User: The target is a nitrogen regulatory protein from Clostridia, and the binder is a nanobody.
Target sequence: MKKLEIITRPEKLDIVKRILAKNEYSGMTVTAAMGCGHQKGVLKEFEQLNLDINLLPKIQIMTVVMDEDAEDIIQELQQQLSTGAVGDGKIFVSDVMDVIRIRTGERGEKTL
Starting nanobody sequence, numbered straight along the chain: EVQLVESGGGLVQPGGSLRLSCAASGFTLSAVNSAWFRQAPGKEREFVAESFRNGREIYGASVVGRFTMSRDDSKNTVYLQMNSLRAEDTAVYYCAATSAGSKSIDFDYWGQGTLVTVSS

Backbone model:
Amino acid sequence: MKKLEIITRPEKLDIVKRILAKNEYSGMTVTAAMGCGHQKGVLKEFEQLNLDINLLPKIQIMTVVMDEDAEDIIQELQQQLSTGAVGDGKIFVSDVMDVIRIRTGERGEKTL
Amino acid sequence: EVQLVESGGGLVQPGGSLRLSCAASGFTLSAVNSAWFRQAPGKEREFVAESFRNGREIYGASVVGRFTMSRDDSKNTVYLQMNSLRAEDTAVYYCAATSAGSKSIDFDYWGQGTLVTVSS
């Protein structure tokens, strides 16, 4: 099993939802985030602290997929989320040894 | 010849309801994924809803809880029930469908659109 952590622009959420749903995955966790990258500028709250931090709105989407599906999903995510501009985000991919459904104690791929 | 034809657009007051229809010809809607998109003047096309051939439905964040898709396989038609309409829902609404066996989220077929205007 692979965990996908997708950091992208907030307006791309529907694209991610559609890609996962098409591949028959329904489970995802969405977190609102602020990202720092190559962009220049200072957020108003950091100006008062004299900090040079350049943060922009992002979302982080976490989901777990089967190993056999992972590469196809990653490729479509990269193609559909990319604008070619700085701030497009990243996909972090990691191995997942096990998944446990809290409600039932079920383990592994059947929890997906 | 593959065609998607939207209908049911019109003028409606805020808080009202409207049901859009998308009739398909030249292919079977139950064998593909179908979707609704919308485009307001001067804005990019926005995802509204998608119905997958396995019966799953997903909705755009701006419409979830207010809009519902349904399908009538005997009429080869998909519907969009729009409730609690707001001024920001004013747009041209497009029906779209994949080809059978498509692997992409991109849509192969698009209708010409139907205008929905929400104003008092």

Advisor: Every structure and every binding outcome discussed here comes from a structure prediction model; none has been measured.

User: The first edit is serine 102 to tyrosine, in CDR3. Ser102 only grazes Lys22 of the target. Does the change give the target a stronger partner than the starting design?

Advisor: No, a much weaker one is predicted. With Tyr102 the model cannot settle on a trustworthy placement of the nanobody, so there are no new contacts to read. A likely reason is size: tyrosine is far bulkier than serine, and this part of the loop may have little room to spare. The starting design remains the reference.

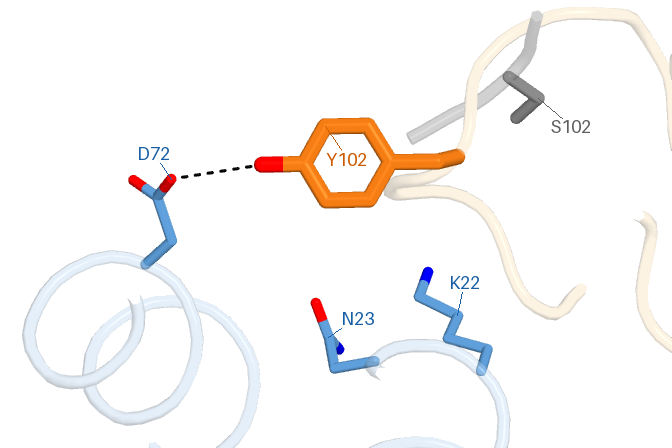
Serine 102 to tyrosine, with the old side chain in gray, the new one in orange and the target's Lys22, Asn23 and Asp72 in blue. These views use one predicted model apiece and draw its polar contacts as dashes; the text follows the consensus of the predictions, so the two can differ.

User: Take the same position with a different side chain, serine 102 to leucine. The starting point is again a serine that makes only slight contact with the target's Lys22. Does this leave binding unchanged?

Advisor: No, binding is predicted to go down, and by a large margin. Once more the model finds no reliable arrangement of the two proteins. Leucine lacks tyrosine's ring and hydroxyl, yet it fares just as badly in kind. What the two replacements share is being larger than serine, which suggests that a small residue is needed here. The reference does not change.

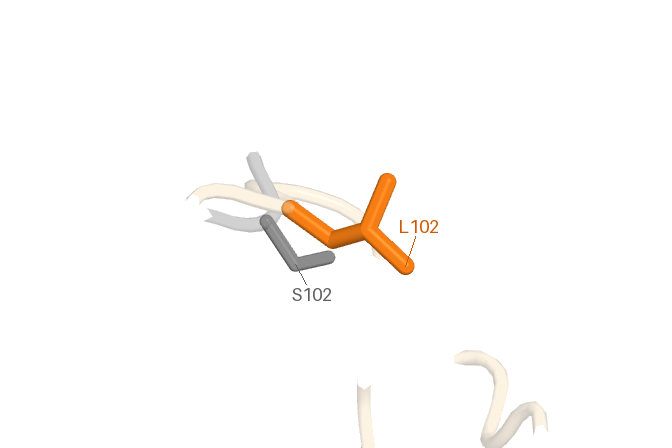
Serine 102 to leucine, with no target residue close enough to be drawn.

User: Next is phenylalanine 107 to leucine, near the end of CDR3. Phe107 rests against Arg18 of the target. Is this variant a poorer binder than the reference?

Advisor: No, it is predicted to be a better binder. Oddly, the visible contact shrinks: Leu107 only just reaches Arg18. The contacts therefore don't explain the gain. One inference is that a smaller nonpolar side chain keeps the greasy character of the position while relieving some crowding. This design becomes the new reference, so Leu107 is carried forward.

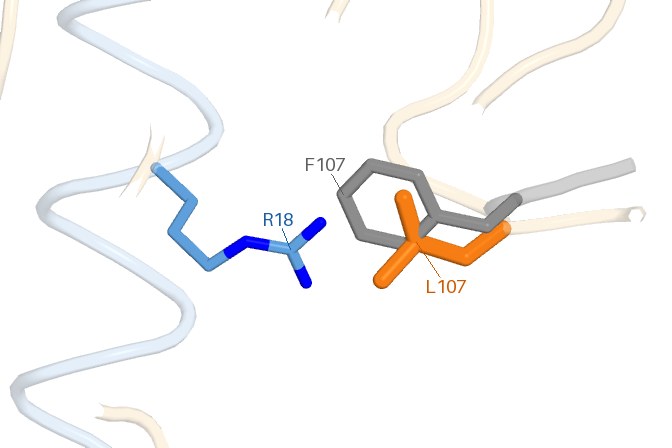
Phenylalanine 107 to leucine, beside the target's Arg18.

User: Now arginine 56 to isoleucine, in CDR2. In the reference, Arg56 lies against Ala21 and Ser26 of the target and hydrogen-bonds to Ser26. What happens to binding when the binder carries this edit?

Advisor: Binding probably improves, according to the model. Ile56 gives up the hydrogen bond to Ser26 and instead lies against Ala21 and Glu24. Nearby, the side chain of the binder's Asn54 gains hydrogen bonds to the target backbone at Ala21 and Lys22. A nonpolar side chain plausibly suits the small, nonpolar Ala21 better than a charged one does, and the new Asn54 bonds may contribute too. The edit is kept, and the reference now has Ile56 as well as Leu107.

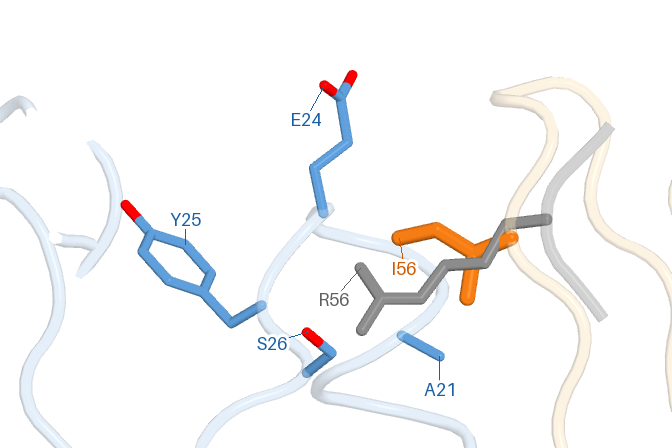
Arginine 56 to isoleucine, near the target's Ala21, Glu24, Tyr25 and Ser26.

User: I'm planning to introduce two edits together: isoleucine 58 to valine in CDR2, and aspartate 106 to glycine in CDR3. Ile58 packs against the target's Lys17, Arg18 and Ala21, while Asp106 hydrogen-bonds to Gln80. What happens to binding?

Advisor: Binding is predicted to decrease. Val58 keeps its contact with Lys17 but loses those with Arg18 and Ala21. Gly106, having no side chain, makes no lasting contact with the target, and Asn54 loses its bond to the backbone of Lys22. Less nonpolar surface at one site and a missing polar group at the other could both contribute, but the pair cannot show how the cost is divided. Neither edit is carried forward.

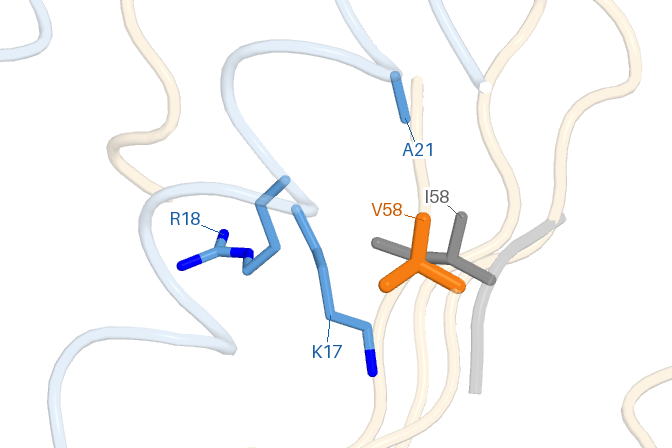
Isoleucine 58 to valine, from the paired edit, near the target's Lys17, Arg18 and Ala21.

User: What about aspartate 106 to asparagine on its own? The reference still has Asp106, bonded to the target's Gln80. How does this variant compare in affinity?

Advisor: It is predicted to outperform the reference. Asn106 makes the same hydrogen bond to Gln80 that Asp106 made, so the contacts alone don't account for the improvement. The two side chains are nearly the same size, and the clear difference is charge. Perhaps a neutral amide is a better match for the neutral amide of Gln80. Asn106 joins the reference.

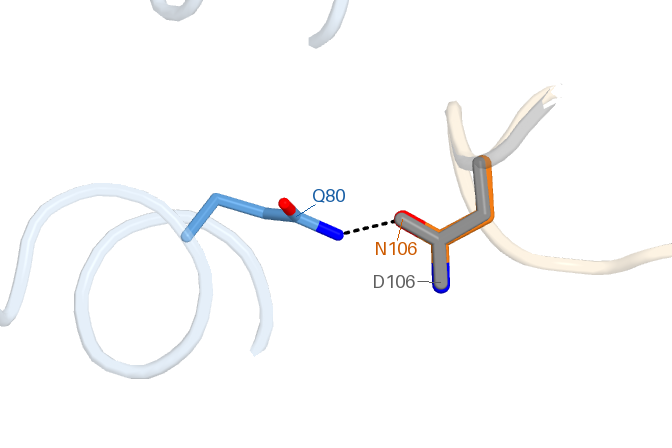
Aspartate 106 to asparagine, beside the target's Gln80.

User: Serine 104 to tyrosine comes next, also in CDR3. Ser104 touches Lys22, Glu76 and Gln80 of the target only lightly. Does tyrosine give the target a stronger partner than the reference?

Advisor: No, a weaker one is predicted. Tyr104 does make fuller contact, lying against Glu76 and Gln79, but more contact does not bring better predicted binding. A large aromatic ring among charged and polar side chains may be a poor exchange for a small hydroxyl-bearing residue. Ser104 stays in the reference.

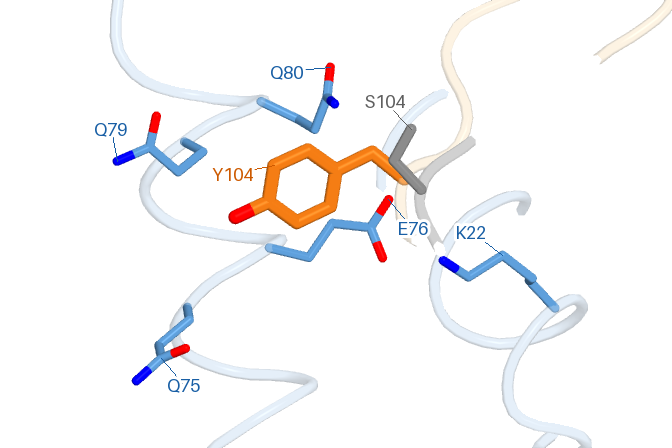
Serine 104 to tyrosine, near the target's Lys22, Gln75, Glu76, Gln79 and Gln80.

User: Consider glutamate 50 to arginine, in CDR2. Glu50 forms a salt bridge with Arg18 of the target. Does the swap leave binding unchanged?

Advisor: No, binding is predicted to go down, and severely. The model loses any dependable placement of the binder. The probable reason is charge: an attractive pair of opposite charges is replaced by two positive ones, Arg50 on the binder and Arg18 on the target. The reference keeps Glu50.

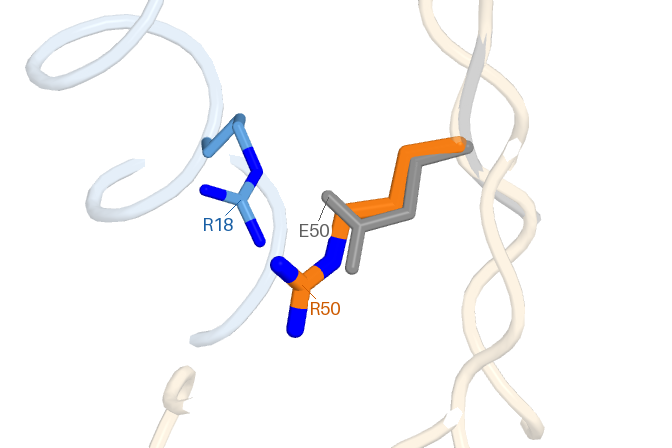
Glutamate 50 to arginine, laid onto the earlier design's pose, with the target's Arg18.

User: Isoleucine 105 to aspartate is the next edit. Ile105, in CDR3, packs against the target's Arg18, Ile19, Lys22, Glu76 and Gln80, and its backbone hydrogen-bonds to Arg18 and Glu76. Is the aspartate variant a poorer binder than the reference?

Advisor: Yes, a far poorer binder, by the model's estimate. No convincing complex emerges with Asp105. Although two positively charged target residues lie close by, a negative charge does not rescue the position. The loss of isoleucine's nonpolar bulk, at a site with so many packing contacts, is the likely cause. Ile105 remains.

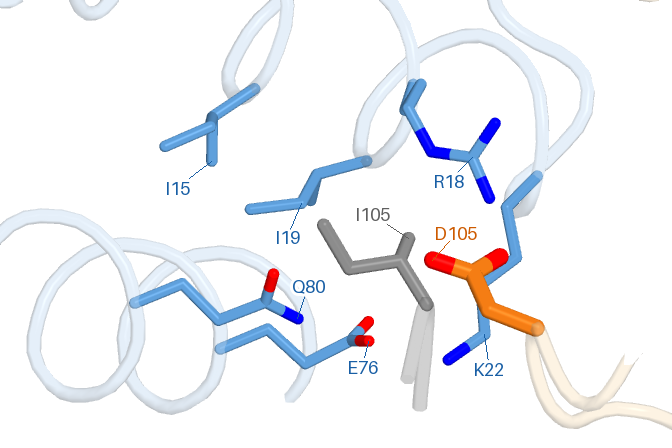
Isoleucine 105 to aspartate, among the target's Ile15, Arg18, Ile19, Lys22, Glu76 and Gln80.

User: And isoleucine 105 to arginine? The reference still has the isoleucine, with the same broad packing and backbone bonds. What happens to binding of the target when the binder carries this edit?

Advisor: Binding probably deteriorates, and the predicted drop is again large. With Arg105, as with Asp105, the model offers no pose worth trusting. The two replacements carry opposite charges and differ greatly in length, so the sign of the charge is not the whole problem. Both put a charged group where a nonpolar one was, which seems to be what the site cannot accept. The reference is unaltered.

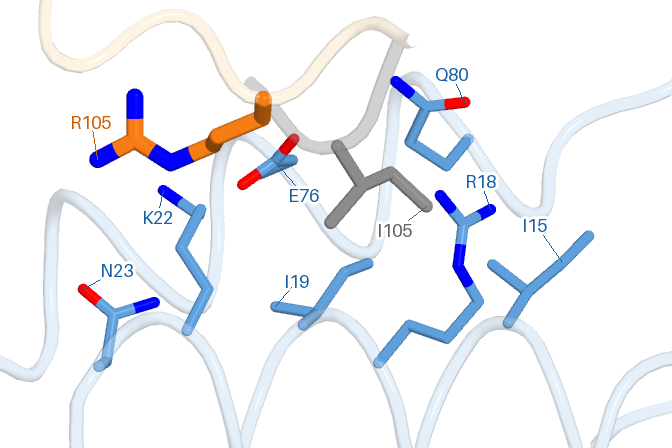
Isoleucine 105 to arginine, laid onto the earlier design's pose, with the target's Ile15, Arg18, Ile19, Lys22, Asn23, Glu76 and Gln80.

User: I'm planning another pair: tyrosine 59 to phenylalanine in CDR2, with asparagine 106 back to aspartate. The backbone of Tyr59 hydrogen-bonds to the target's Lys17, and Asn106 bonds to Gln80. What happens to binding?

Advisor: Binding is predicted to decrease greatly. Yet both listed contacts survive: Phe59 keeps the backbone bond to Lys17, and Asp106 still bonds to Gln80. The one recorded loss is Asn54's bond to the backbone of Lys22, which hardly seems enough for so large a drop. The return to Asp106 reverses a change that the model favors, so it probably carries part of the cost, but the share due to losing tyrosine's hydroxyl is not isolated. Both edits are dropped.

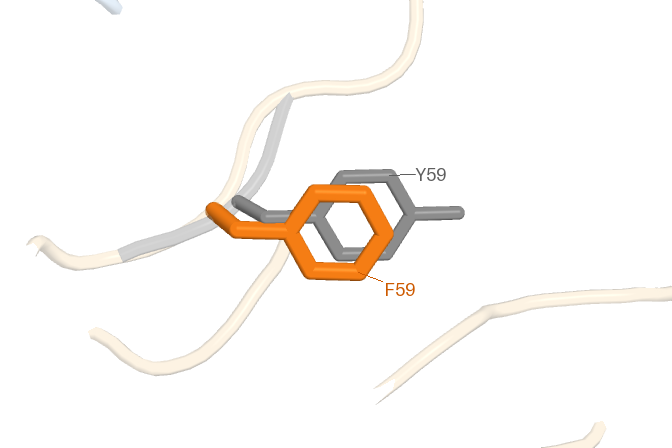
Tyrosine 59 to phenylalanine, from the paired edit, with no target residue close enough to be drawn.

User: Here is a further pair: asparagine 33 to aspartate in CDR1, and serine 104 to threonine in CDR3. Asn33 barely reaches the target's Lys22, and Ser104 has its light contacts with Lys22, Glu76 and Gln80. How does the double variant compare with the reference in affinity?

Advisor: It is predicted to outperform the reference. Asp33 forms a salt bridge with Lys22. Thr104 packs against Glu76, and its backbone hydrogen-bonds to Lys22. The backbone of Ser102 gains a bond to Lys22 as that of Lys103 loses one. Opposite charges at position 33 offer a plausible reason, but the two edits arrive together, so neither can claim the gain alone. Both are carried forward.

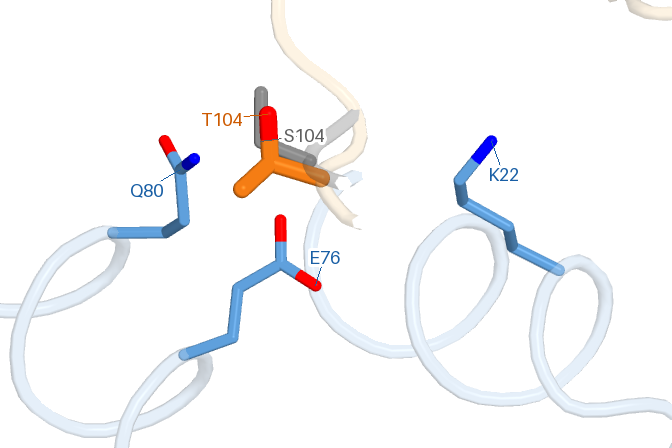
Serine 104 to threonine, from the paired edit, near the target's Lys22, Glu76 and Gln80.

User: Now threonine 104 to glutamine. Thr104 packs against Glu76 of the target, and its backbone bonds to Lys22. Does glutamine give the target a stronger partner than the reference?

Advisor: No, a weaker one is predicted. Gln104 still packs against Glu76 and picks up a hydrogen bond to Gln79, but the backbone bond to Lys22 disappears. The binder's Arg53 also ends up close to Lys22, placing two positive charges near each other. The longer side chain's new bond apparently doesn't repay those changes. Thr104 stays.

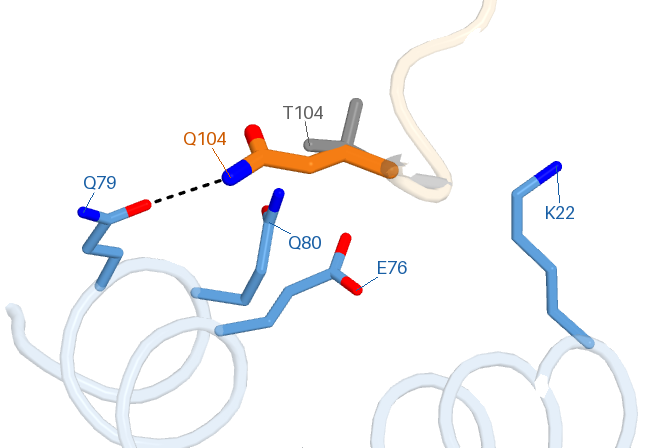
Threonine 104 to glutamine, near the target's Lys22, Glu76, Gln79 and Gln80.

User: Try arginine 53 to lysine in CDR2 together with alanine 100 to proline in CDR3. Neither original residue has a lasting contact with the target. Does the pair leave binding unchanged?

Advisor: Yes, it is predicted to be essentially unchanged. Lys53 and Pro100 make no steady contact either. Position 53 also keeps its positive charge, so a level result is unsurprising. With no gain to justify the pair, the reference stays as it is.

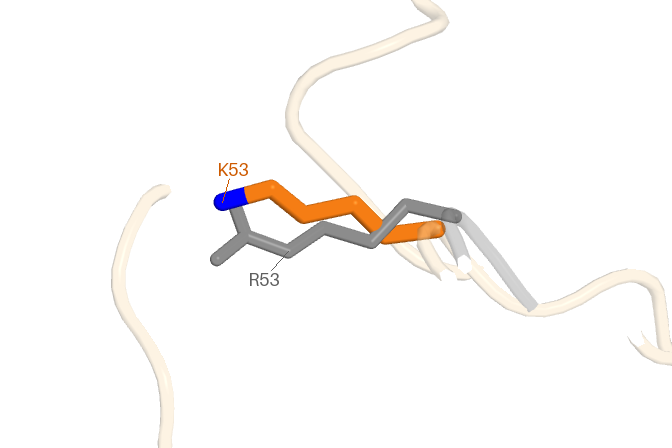
Arginine 53 to lysine, from the paired edit, with no target residue close enough to be drawn.

User: Then arginine 53 to lysine alone, leaving Ala100 in place. Arg53 still has no steady contact with the target. Is this variant a poorer binder than the reference?

Advisor: No, it is predicted to be an equivalent binder. Lys53 stays out of lasting contact, and one positive side chain replaces another. Since the single edit and the pair both come out level, proline 100 shows no clear effect of its own. Arg53 is retained.

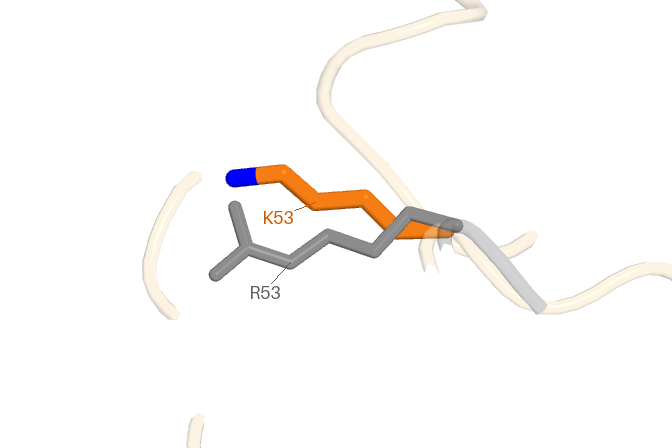
Arginine 53 to lysine as a single edit, with no target residue close enough to be drawn.

User: Back to position 107, with leucine 107 to aspartate. Leu107 makes only marginal contact with the target's Arg18. What happens to binding when the binder carries aspartate there?

Advisor: Binding probably deteriorates, with a large predicted loss. The model has no credible pose for the Asp107 variant. On charge alone, an acid near Arg18 might look attractive, so the result suggests that this position depends on nonpolar character more than its slight contact implies. Leu107 remains in the reference.

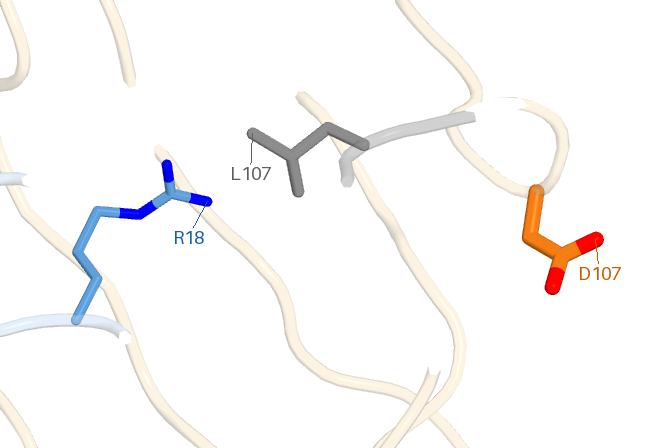
Leucine 107 to aspartate, laid onto the earlier design's pose, with the target's Arg18.

User: I'm planning to introduce serine 34 to alanine, in CDR1. Ser34 makes no steady contact with the target. What happens to binding?

Advisor: Binding is predicted to stay put. Ala34 makes no lasting contact either, and removing one small hydroxyl away from the target would be expected to matter little. The reference keeps Ser34.

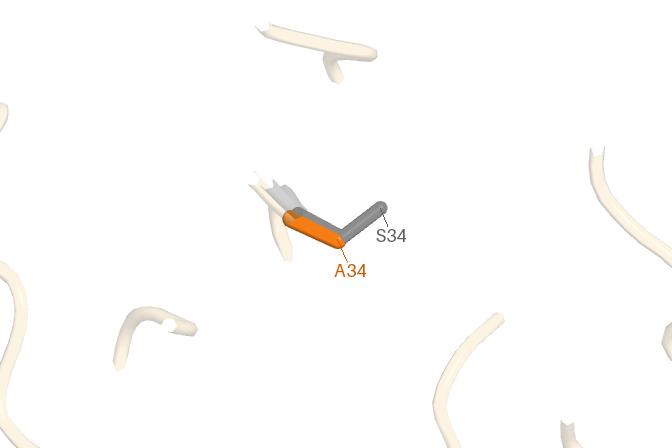
Serine 34 to alanine, with no target residue close enough to be drawn.

User: Which design is the best overall, then?

Advisor: It is the one carrying Asp33, Ile56, Thr104, Asn106 and Leu107, and it is predicted to bind far better than the starting nanobody.
Final nanobody sequence: EVQLVESGGGLVQPGGSLRLSCAASGFTLSAVDSAWFRQAPGKEREFVAESFRNGIEIYGASVVGRFTMSRDDSKNTVYLQMNSLRAEDTAVYYCAATSAGSKTINLDYWGQGTLVTVSS

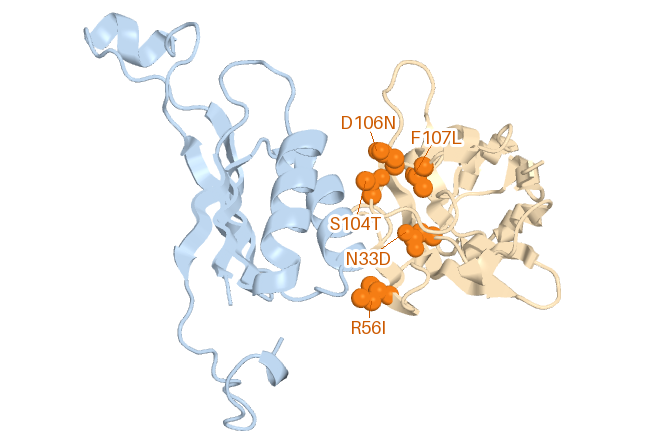
The whole final complex, with the target in pale blue, the binder in pale orange and the side chains that differ from the start as orange spheres.

User: What does this target want from a binder?

Advisor: The predictions favor nonpolar side chains set among well-placed charges, facing the target helix that holds Lys17, Arg18, Ala21 and Lys22. Ile105 is the clearest anchor: it packs widely, and neither an acid nor a base can replace it. Position 107 also wants a nonpolar residue, with leucine preferred to phenylalanine and aspartate strongly disfavored. Ile56 suits the area around Ala21 and Glu24 better than arginine does. Ile58 looks worth keeping, though valine is tried there only alongside another edit. Phe47 and Phe52 pack on the same helix but are never varied.

Charges should oppose those of the target. Glu50 pairs with Arg18, and arginine there is heavily penalized. Asp33 pairs with Lys22, although its benefit is not separated from that of Thr104. Polar reach matters too: Asn106 bonds to Gln80 and is preferred to aspartate, while Asn54 holds the backbone at Ala21 and Lys22. Tyr59 bonds through its backbone, and the value of its side chain remains unsettled.

Position 102 favors small serine over tyrosine or leucine. At 104, threonine is preferred to glutamine, and serine to tyrosine, so compact polar residues look safest. Positions 34 and 53 tolerate the mild swaps tried, and 100 appears to as well; none offers a predicted gain. The main things to avoid are bulk at 102 and 104, charge at 105, an acid at 107, and a positive charge facing Arg18.